Client: What should I know about the phenylalanine that juts from a helix at this site, beside a highly charged strand? The target is UPF0235 protein COU98_01365, from candidate-phyla bacteria: MRIFVTAKPDAKQEKIERIDENHFIVWVKEPPIKGKANQAIIKALADFFNLPKSAIQIISGFTSKQKTVEIKCFKMENK

My starting antibody Fv is: VH: QVQLQQSGAEVKKPGESLKISCEASGYDFADYSIGWVRQMPGKGLEWMGIIYLAIDKIRYSPPFQGQVTITADRSITTAYLEWSSLKASDTAMYYCARNKTVKNNKAEAPWGQGTLVTVSS VL: DIQMTQSPDSLAVSLGERATINCESSQTVALSFVGMNFLAWYQQKPGQPPKLLISWGNKLASGVPDRFSGSGSGTSFTLTISSLQAEDVAVYYCQQDLSSPYTFGQGTRLEIK

The two are predicted to dock like this:
């Protein structure tokens, strides 16, 4: 499952706003250097979805504000 | 200290225009979205629409599309709700509210105090 | 559009007793790939704007006393006040924000018996 992320690094505070099912804005305090902002975005999304960080992967836009992020969905047949 | 200060009550006649305001303070205005909610006298809450300031996007609930205009002026940290031609059925309380965001693992959604609009002959 | 229906329309509960308000959506308000519920509860006291109580079905908002709790998933949700206090007299609204338009329930009036 893929979502669109608009990244806001160097923010005064960390926060997430959802625009629609597939689009999120993620503010992180970390600067956009050496993957610091990207790691903070992964952590923020993992915390928001209550998922492990390993379930969250940036697949494009590594150096861009506009990122495509894959969320590894577990197919569950719950009874 | 986050605050949304709305403009004062309005008494208008059908066919008149109106622009009510929601002035924000205590936070970075451009980083948050502001929604508008109508409450007709004695009735429940109706979501009207939202302006997503961080991405310059506006959405309306279908009954309000083309009936009102949502705008903002970043230089004075103010959002607006505007009618070009009021109807008696526009008589209601109008609230602005910041969209829900997560901060420190808790949701926040501050609201303005409301603007009462009365439209009568 | 997702319709939100609350029950009951009104209830009266004695001080210190448990109050329960239900909200039903016409479609799931859970995000399809993670089951996260996009449902909020608001309190509106007379002459005041609404106040956020709960987000995502069960997470208390800042400054909200822990006698308030939310439960449920998918299409059926419950707001519970474990021990009603005088200041809890209000109208309560559920709202979904999974899919625009972000609709409210019709409201439930809570009074002291």

Consultant: That is F48, touched by both antibody chains. The structures and outcomes here are all computed, and binding has not been measured. Numbering is sequential along each chain, and residues without a chain label are the target's.

Client: What about heavy-chain V102Y with light-chain N37S/K59R? The CDR-H3 valine rests on F48; the others make no steady contact.

Consultant: This design is expected to be a stronger binder and becomes the template, the basis for further substitutions. The tyrosine packs against I16 and F48 and forms a backbone hydrogen bond with I16, the arginine bonds to F48's backbone, and the serine stays uninvolved. Bridging strand and helix may help, though no substitution is isolated.

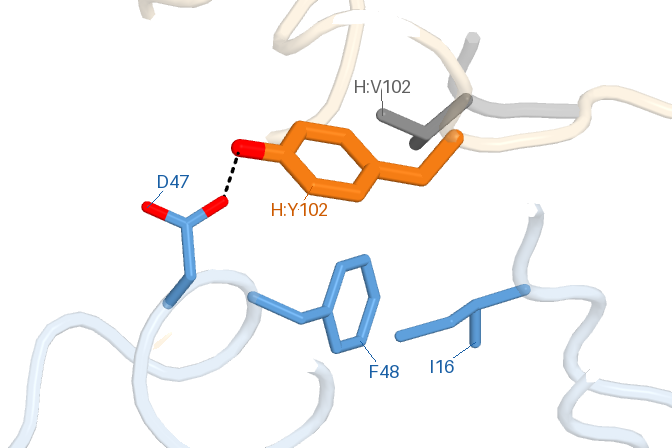
Heavy-chain V102Y beside I16, D47 and F48, with the old side chain gray, the new orange and target residues blue. The close-ups each come from a single predicted structure, whose polar contacts are dashed; the description keeps to bonds found in a majority of the models.

Client: And light-chain W56F, in CDR-L2? That tryptophan lies against F48.

Consultant: It is predicted to be tolerated, and the template stands. Phenylalanine keeps the contact, so a smaller ring seems sufficient.

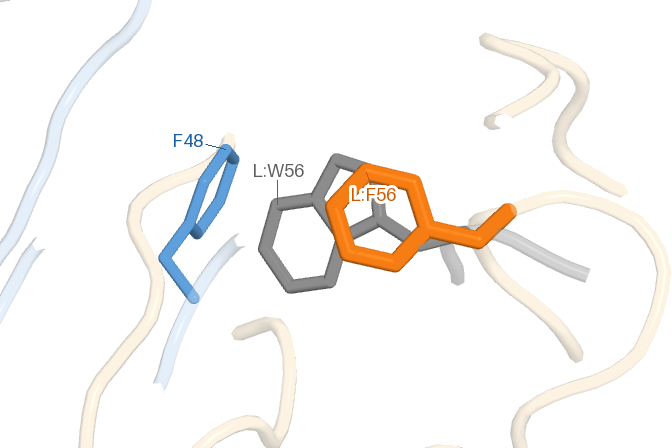
Light-chain W56F beside F48.

Client: Heavy-chain S33, in CDR-H1, hydrogen-bonds to E17. What does S33R do?

Consultant: It is expected to hurt badly. Arginine forms a salt bridge with E17, but heavy-chain Y102 loses its I16 hydrogen bond and F48 packing. The long side chain probably crowds the interface.

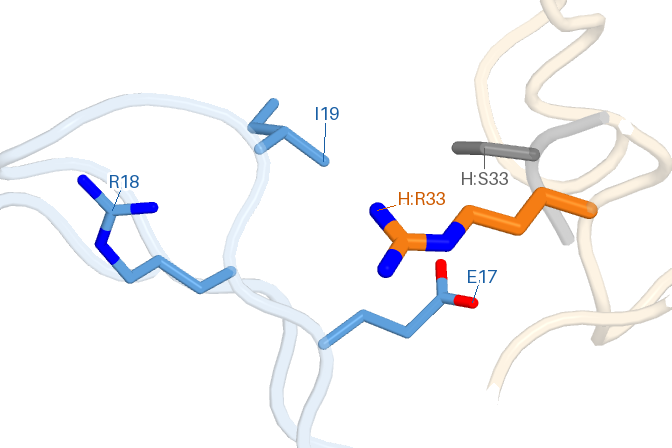
Heavy-chain S33R near E17, R18 and I19.

Client: Consider heavy-chain Y32F with light-chain M36R/R59N. These touch K15, the F48–F49 pair and F48's backbone, respectively.

Consultant: The design is less likely to bind, by the model. Phenylalanine still meets K15, but the new arginine only grazes the helix and asparagine loses contact. Replacing greasy methionine with a charge beside two aromatic rings is a plausible cause.

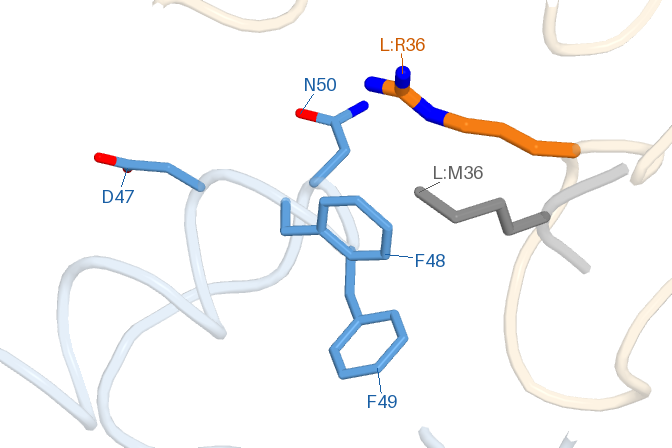
Light-chain M36R near D47, F48, F49 and N50.

Client: How about heavy-chain N99D/Y102V with light-chain R59K? The asparagine hydrogen-bonds to E17, the tyrosine spans I16 and F48, and the arginine holds F48's backbone.

Consultant: Expect a much weaker binder. Valine and lysine make no steady contact, and aspartate puts a negative charge beside E17. Repulsion probably compounds the lost packing.

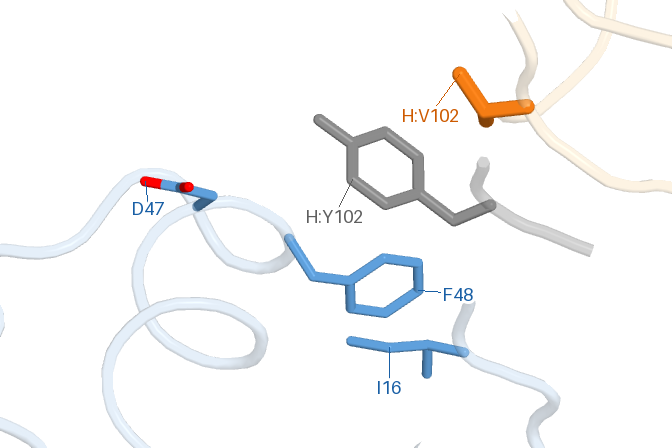
Heavy-chain Y102V near I16, D47 and F48.

Client: Suppose that tyrosine changes through heavy-chain Y102K, alongside light-chain F38D, whose ring rests on R18?

Consultant: The pair is predicted to be damaging. Aspartate gains a salt bridge to R18, but two CDR-L3 backbone hydrogen bonds to R18 disappear, and lysine reaches F48 without I16. The new charge pair apparently cannot repay those losses.

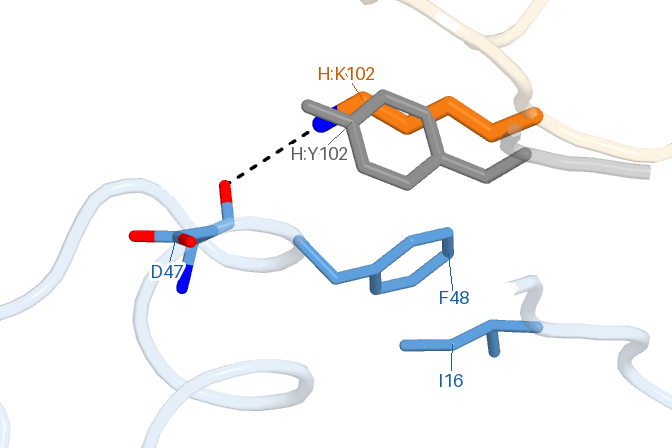
Heavy-chain Y102K near I16, D47 and F48.

Client: What of heavy-chain A54F with light-chain M36L/D97G? Alanine brushes I25, methionine covers F48 and F49, and aspartate makes a backbone hydrogen bond with R18.

Consultant: Together they are expected to hurt. Phenylalanine packs against E17, I19, I25 and W27, while leucine and glycine preserve the old contacts. The contacts don't explain the decline.

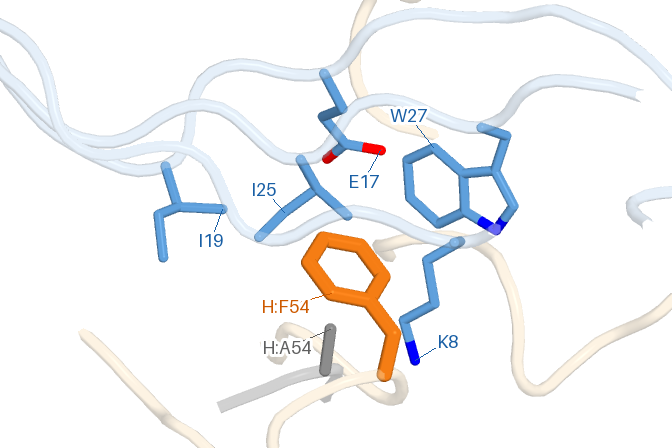
Heavy-chain A54F among K8, E17, I19, I25 and W27.

Client: And heavy-chain Y52E with light-chain R59E? The CDR-H2 tyrosine leans on I19; the arginine bonds to F48's backbone.

Consultant: By the model, binding becomes less likely. The heavy-chain glutamate still touches I19, while the light-chain one loses contact. An acid may be a poor neighbor for hydrophobic I19 and acidic E17.

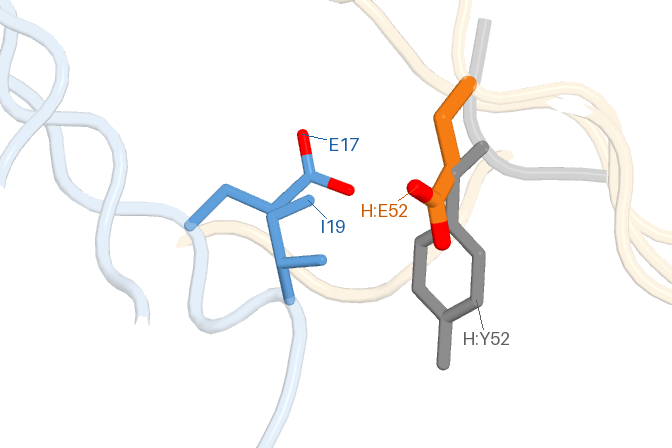
Heavy-chain Y52E near E17 and I19.

Client: Light-chain L98, in CDR-L3, makes a backbone hydrogen bond with R18. What happens with L98R?

Consultant: This substitution is predicted to be advantageous and joins the template. Arginine lies along E21 and forms a salt bridge with it, while heavy-chain N105 gains a bond to D47's backbone. Pairing with that loop acid probably drives the gain.

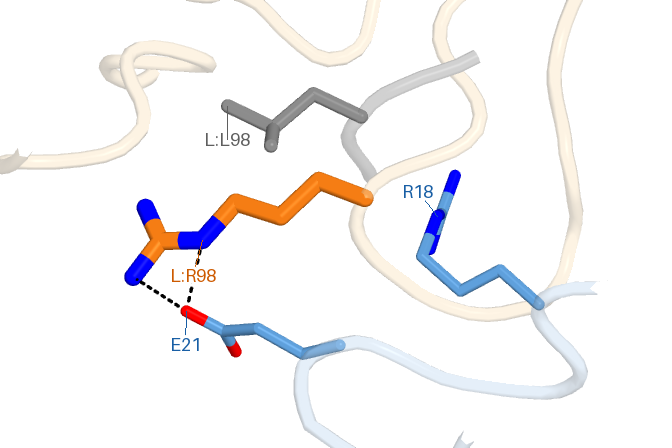
Light-chain L98R beside R18 and E21.

Client: Light-chain F38, in CDR-L1, now touches both R18 and E21. What about F38A?

Consultant: Little change is expected, so the template keeps phenylalanine. Alanine scarcely reaches R18, but light-chain L31 moves against it and light-chain S32 bonds to E21, perhaps compensating.

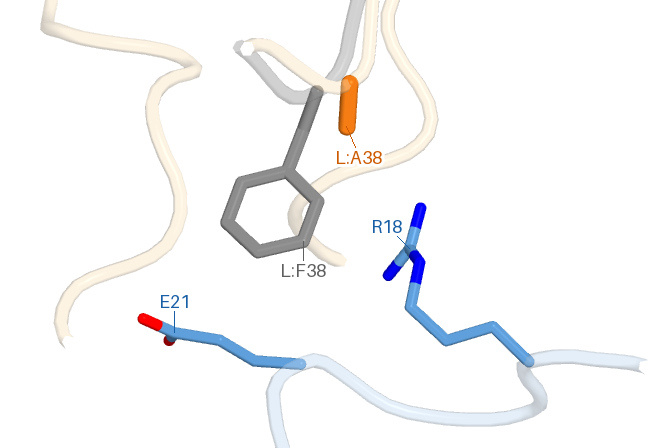
Light-chain F38A near R18 and E21.

Client: Take heavy-chain Y32D with light-chain L31I/R98Q. Tyrosine packs against K15, leucine has no steady partner, and arginine pairs with E21.

Consultant: That is expected to be a weaker binder. All three replacements only skim the target. Losing the E21 salt bridge probably matters, though the lost K15 packing could too.

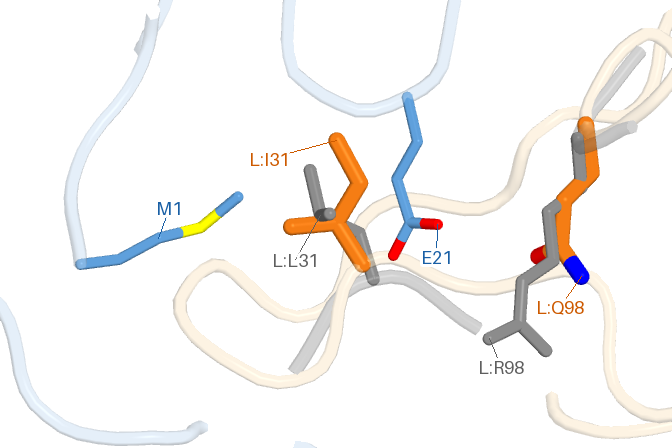
Light-chain R98Q/L31I with E21 and M1.

Client: What about heavy-chain K103I with light-chain F33I? Lysine hydrogen-bonds to Q13 and touches K15; phenylalanine sits on M1 and C73.

Consultant: This design is more likely to bind, by the model, and both substitutions enter the template. The heavy-chain isoleucine packs against Q13, the light-chain one keeps M1 and C73, and heavy-chain D31 gains a salt bridge to K15. Removing a positive charge near K15 may help, but either substitution could be responsible.

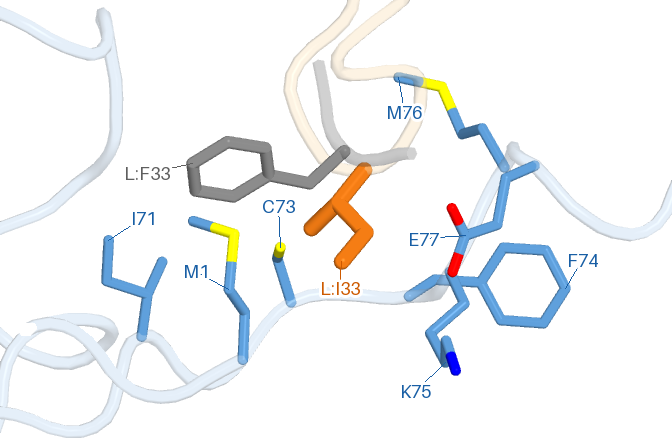
Light-chain F33I near M1, I71 and C73 through E77.

Client: And heavy-chain Y32W/I103L with light-chain S32I? The first two touch K15 and Q13; serine has no steady contact.

Consultant: The combination is predicted to be severely damaging. Tryptophan and leucine keep those partners, isoleucine grazes M76 and E77, and heavy-chain Y102 loses its I16 packing. Altered shapes may displace CDR-H3, but the contacts hardly explain so large a drop.

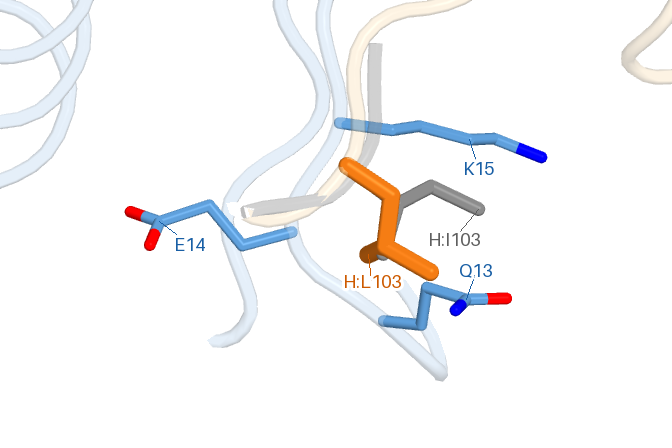
Heavy-chain I103L near Q13, E14 and K15.

Client: Heavy-chain D31 pairs with K15 and touches W27, while light-chain V34 brushes F49 and its neighbors. What if they become D31G and V34A?

Consultant: The pair is predicted to be tolerated, leaving the template unchanged. Glycine makes a backbone hydrogen bond with K15, and alanine loses contact. Neither original side chain appears essential.

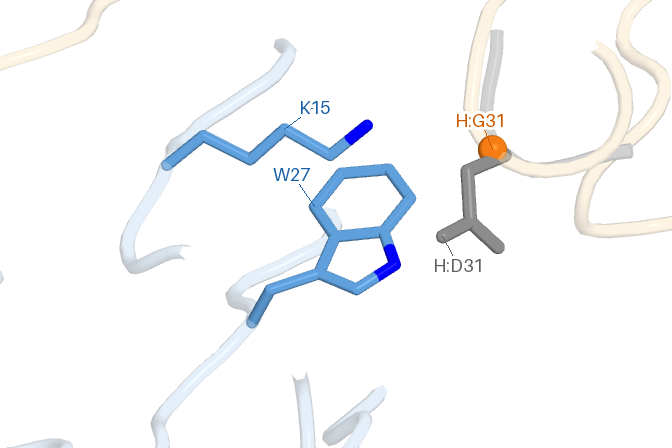
Heavy-chain D31G near K15 and W27.

Client: What about enlarging that lightly touching valine with light-chain V34I?

Consultant: It is expected neither to help nor to hurt, and valine stays. Isoleucine only grazes K75 and M76, suggesting a peripheral position.

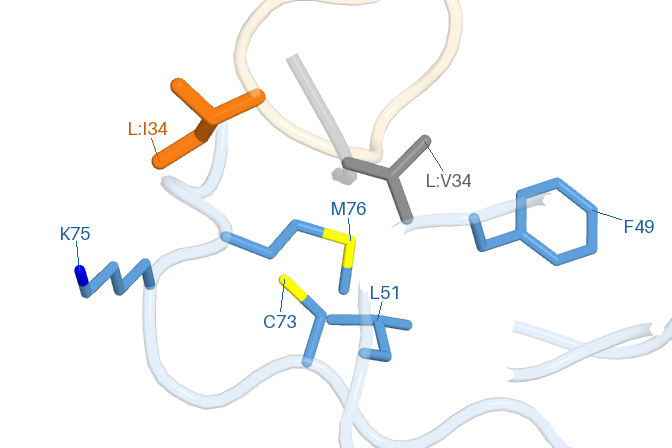
Light-chain V34I near F49, L51, C73, K75 and M76.

Client: Consider heavy-chain I103Y with light-chain F38W/Y102R. Isoleucine touches Q13, phenylalanine covers R18 and E21, and tyrosine brushes I19 and D20.

Consultant: A weaker binder is expected. The new tyrosine keeps Q13, tryptophan trades E21 for F24, and arginine finds no partner. Light-chain W56 also leaves R18, so bulkier rings may be unsettling their neighbors.

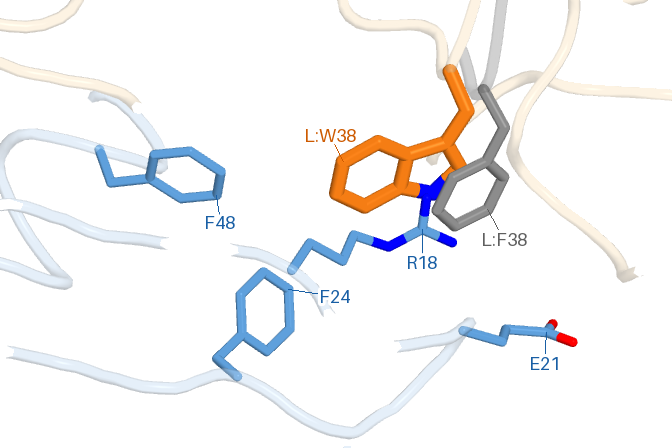
Light-chain F38W near R18, E21, F24 and F48.

Client: And heavy-chain S33T with light-chain V34I/R98G? Serine bonds to E17, valine brushes F49, and arginine pairs with E21.

Consultant: The model makes this far less likely to bind. All three replacements make only glancing contact, and CDR-H2 loses contacts with K8, I25 and W27. Since V34I alone is neutral, losing the E17 and E21 interactions is the likelier cause.

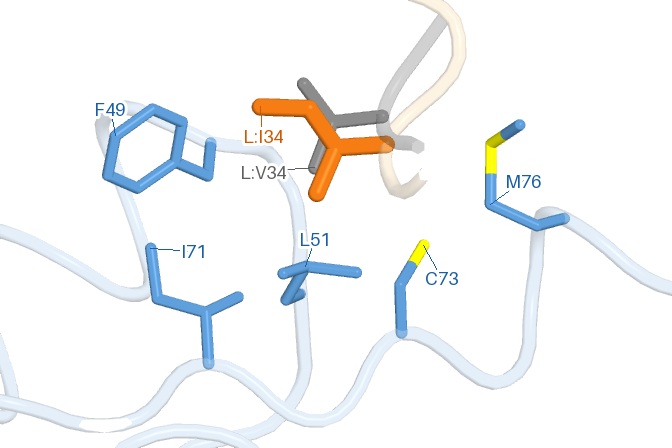
Light-chain V34I near F49, L51, I71, C73 and M76.

Client: Light-chain R59 bonds to F48's backbone. What does R59W do?

Consultant: It is predicted to be tolerated, with no gain, so arginine stays. Tryptophan packs against F48, apparently making up for the hydrogen bond.

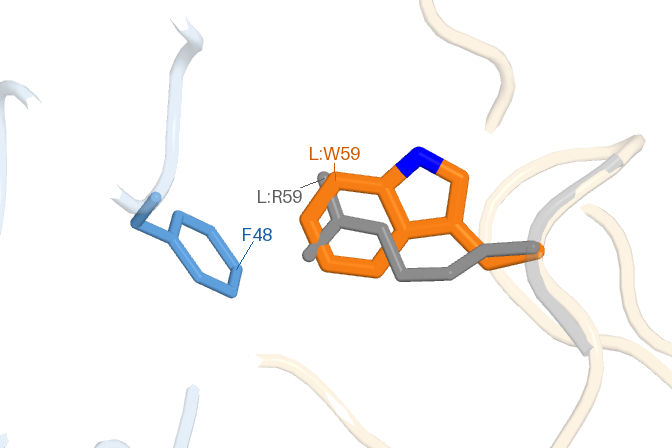
Light-chain R59W beside F48.

Client: Which design comes out best?

Consultant: The one carrying heavy-chain V102Y/K103I and light-chain F33I/N37S/K59R/L98R. It has a confidently modelled interface and is expected to be a much stronger binder than the start. Its sequence is: VH: QVQLQQSGAEVKKPGESLKISCEASGYDFADYSIGWVRQMPGKGLEWMGIIYLAIDKIRYSPPFQGQVTITADRSITTAYLEWSSLKASDTAMYYCARNKTYINNKAEAPWGQGTLVTVSS VL: DIQMTQSPDSLAVSLGERATINCESSQTVALSIVGMSFLAWYQQKPGQPPKLLISWGNRLASGVPDRFSGSGSGTSFTLTISSLQAEDVAVYYCQQDRSSPYTFGQGTRLEIK

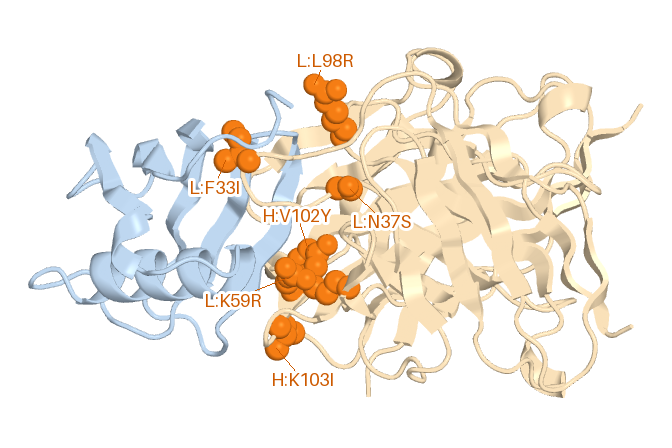
The final complex, with the target pale blue, the antibody pale orange and changed side chains as orange spheres.

Client: So what does this target want?

Consultant: The predictions favor hydrophobic cover for F48 and F49, from heavy-chain Y102, which also reaches I16, light-chain M36 and an aromatic at light-chain 56. Along the strand, they favor small, neutral hydrogen-bonding partners for E17 at heavy-chain S33 and N99, and a ring against I19 at heavy-chain Y52. Light-chain R98 supplies a positive charge for E21, the only gain traced to a single substitution. Isoleucines at heavy-chain 103 and light-chain 33 are favored as a pair, while heavy-chain 31 and light-chain 34 and 59 allow some variety.

Avoid crowding heavy-chain 33. On the evidence of combined substitutions, also avoid acids near E17, a charge at light-chain 36, and giving up heavy-chain Y102 or light-chain R98. A new salt bridge is not expected to help when it costs the packing and backbone bonds around it.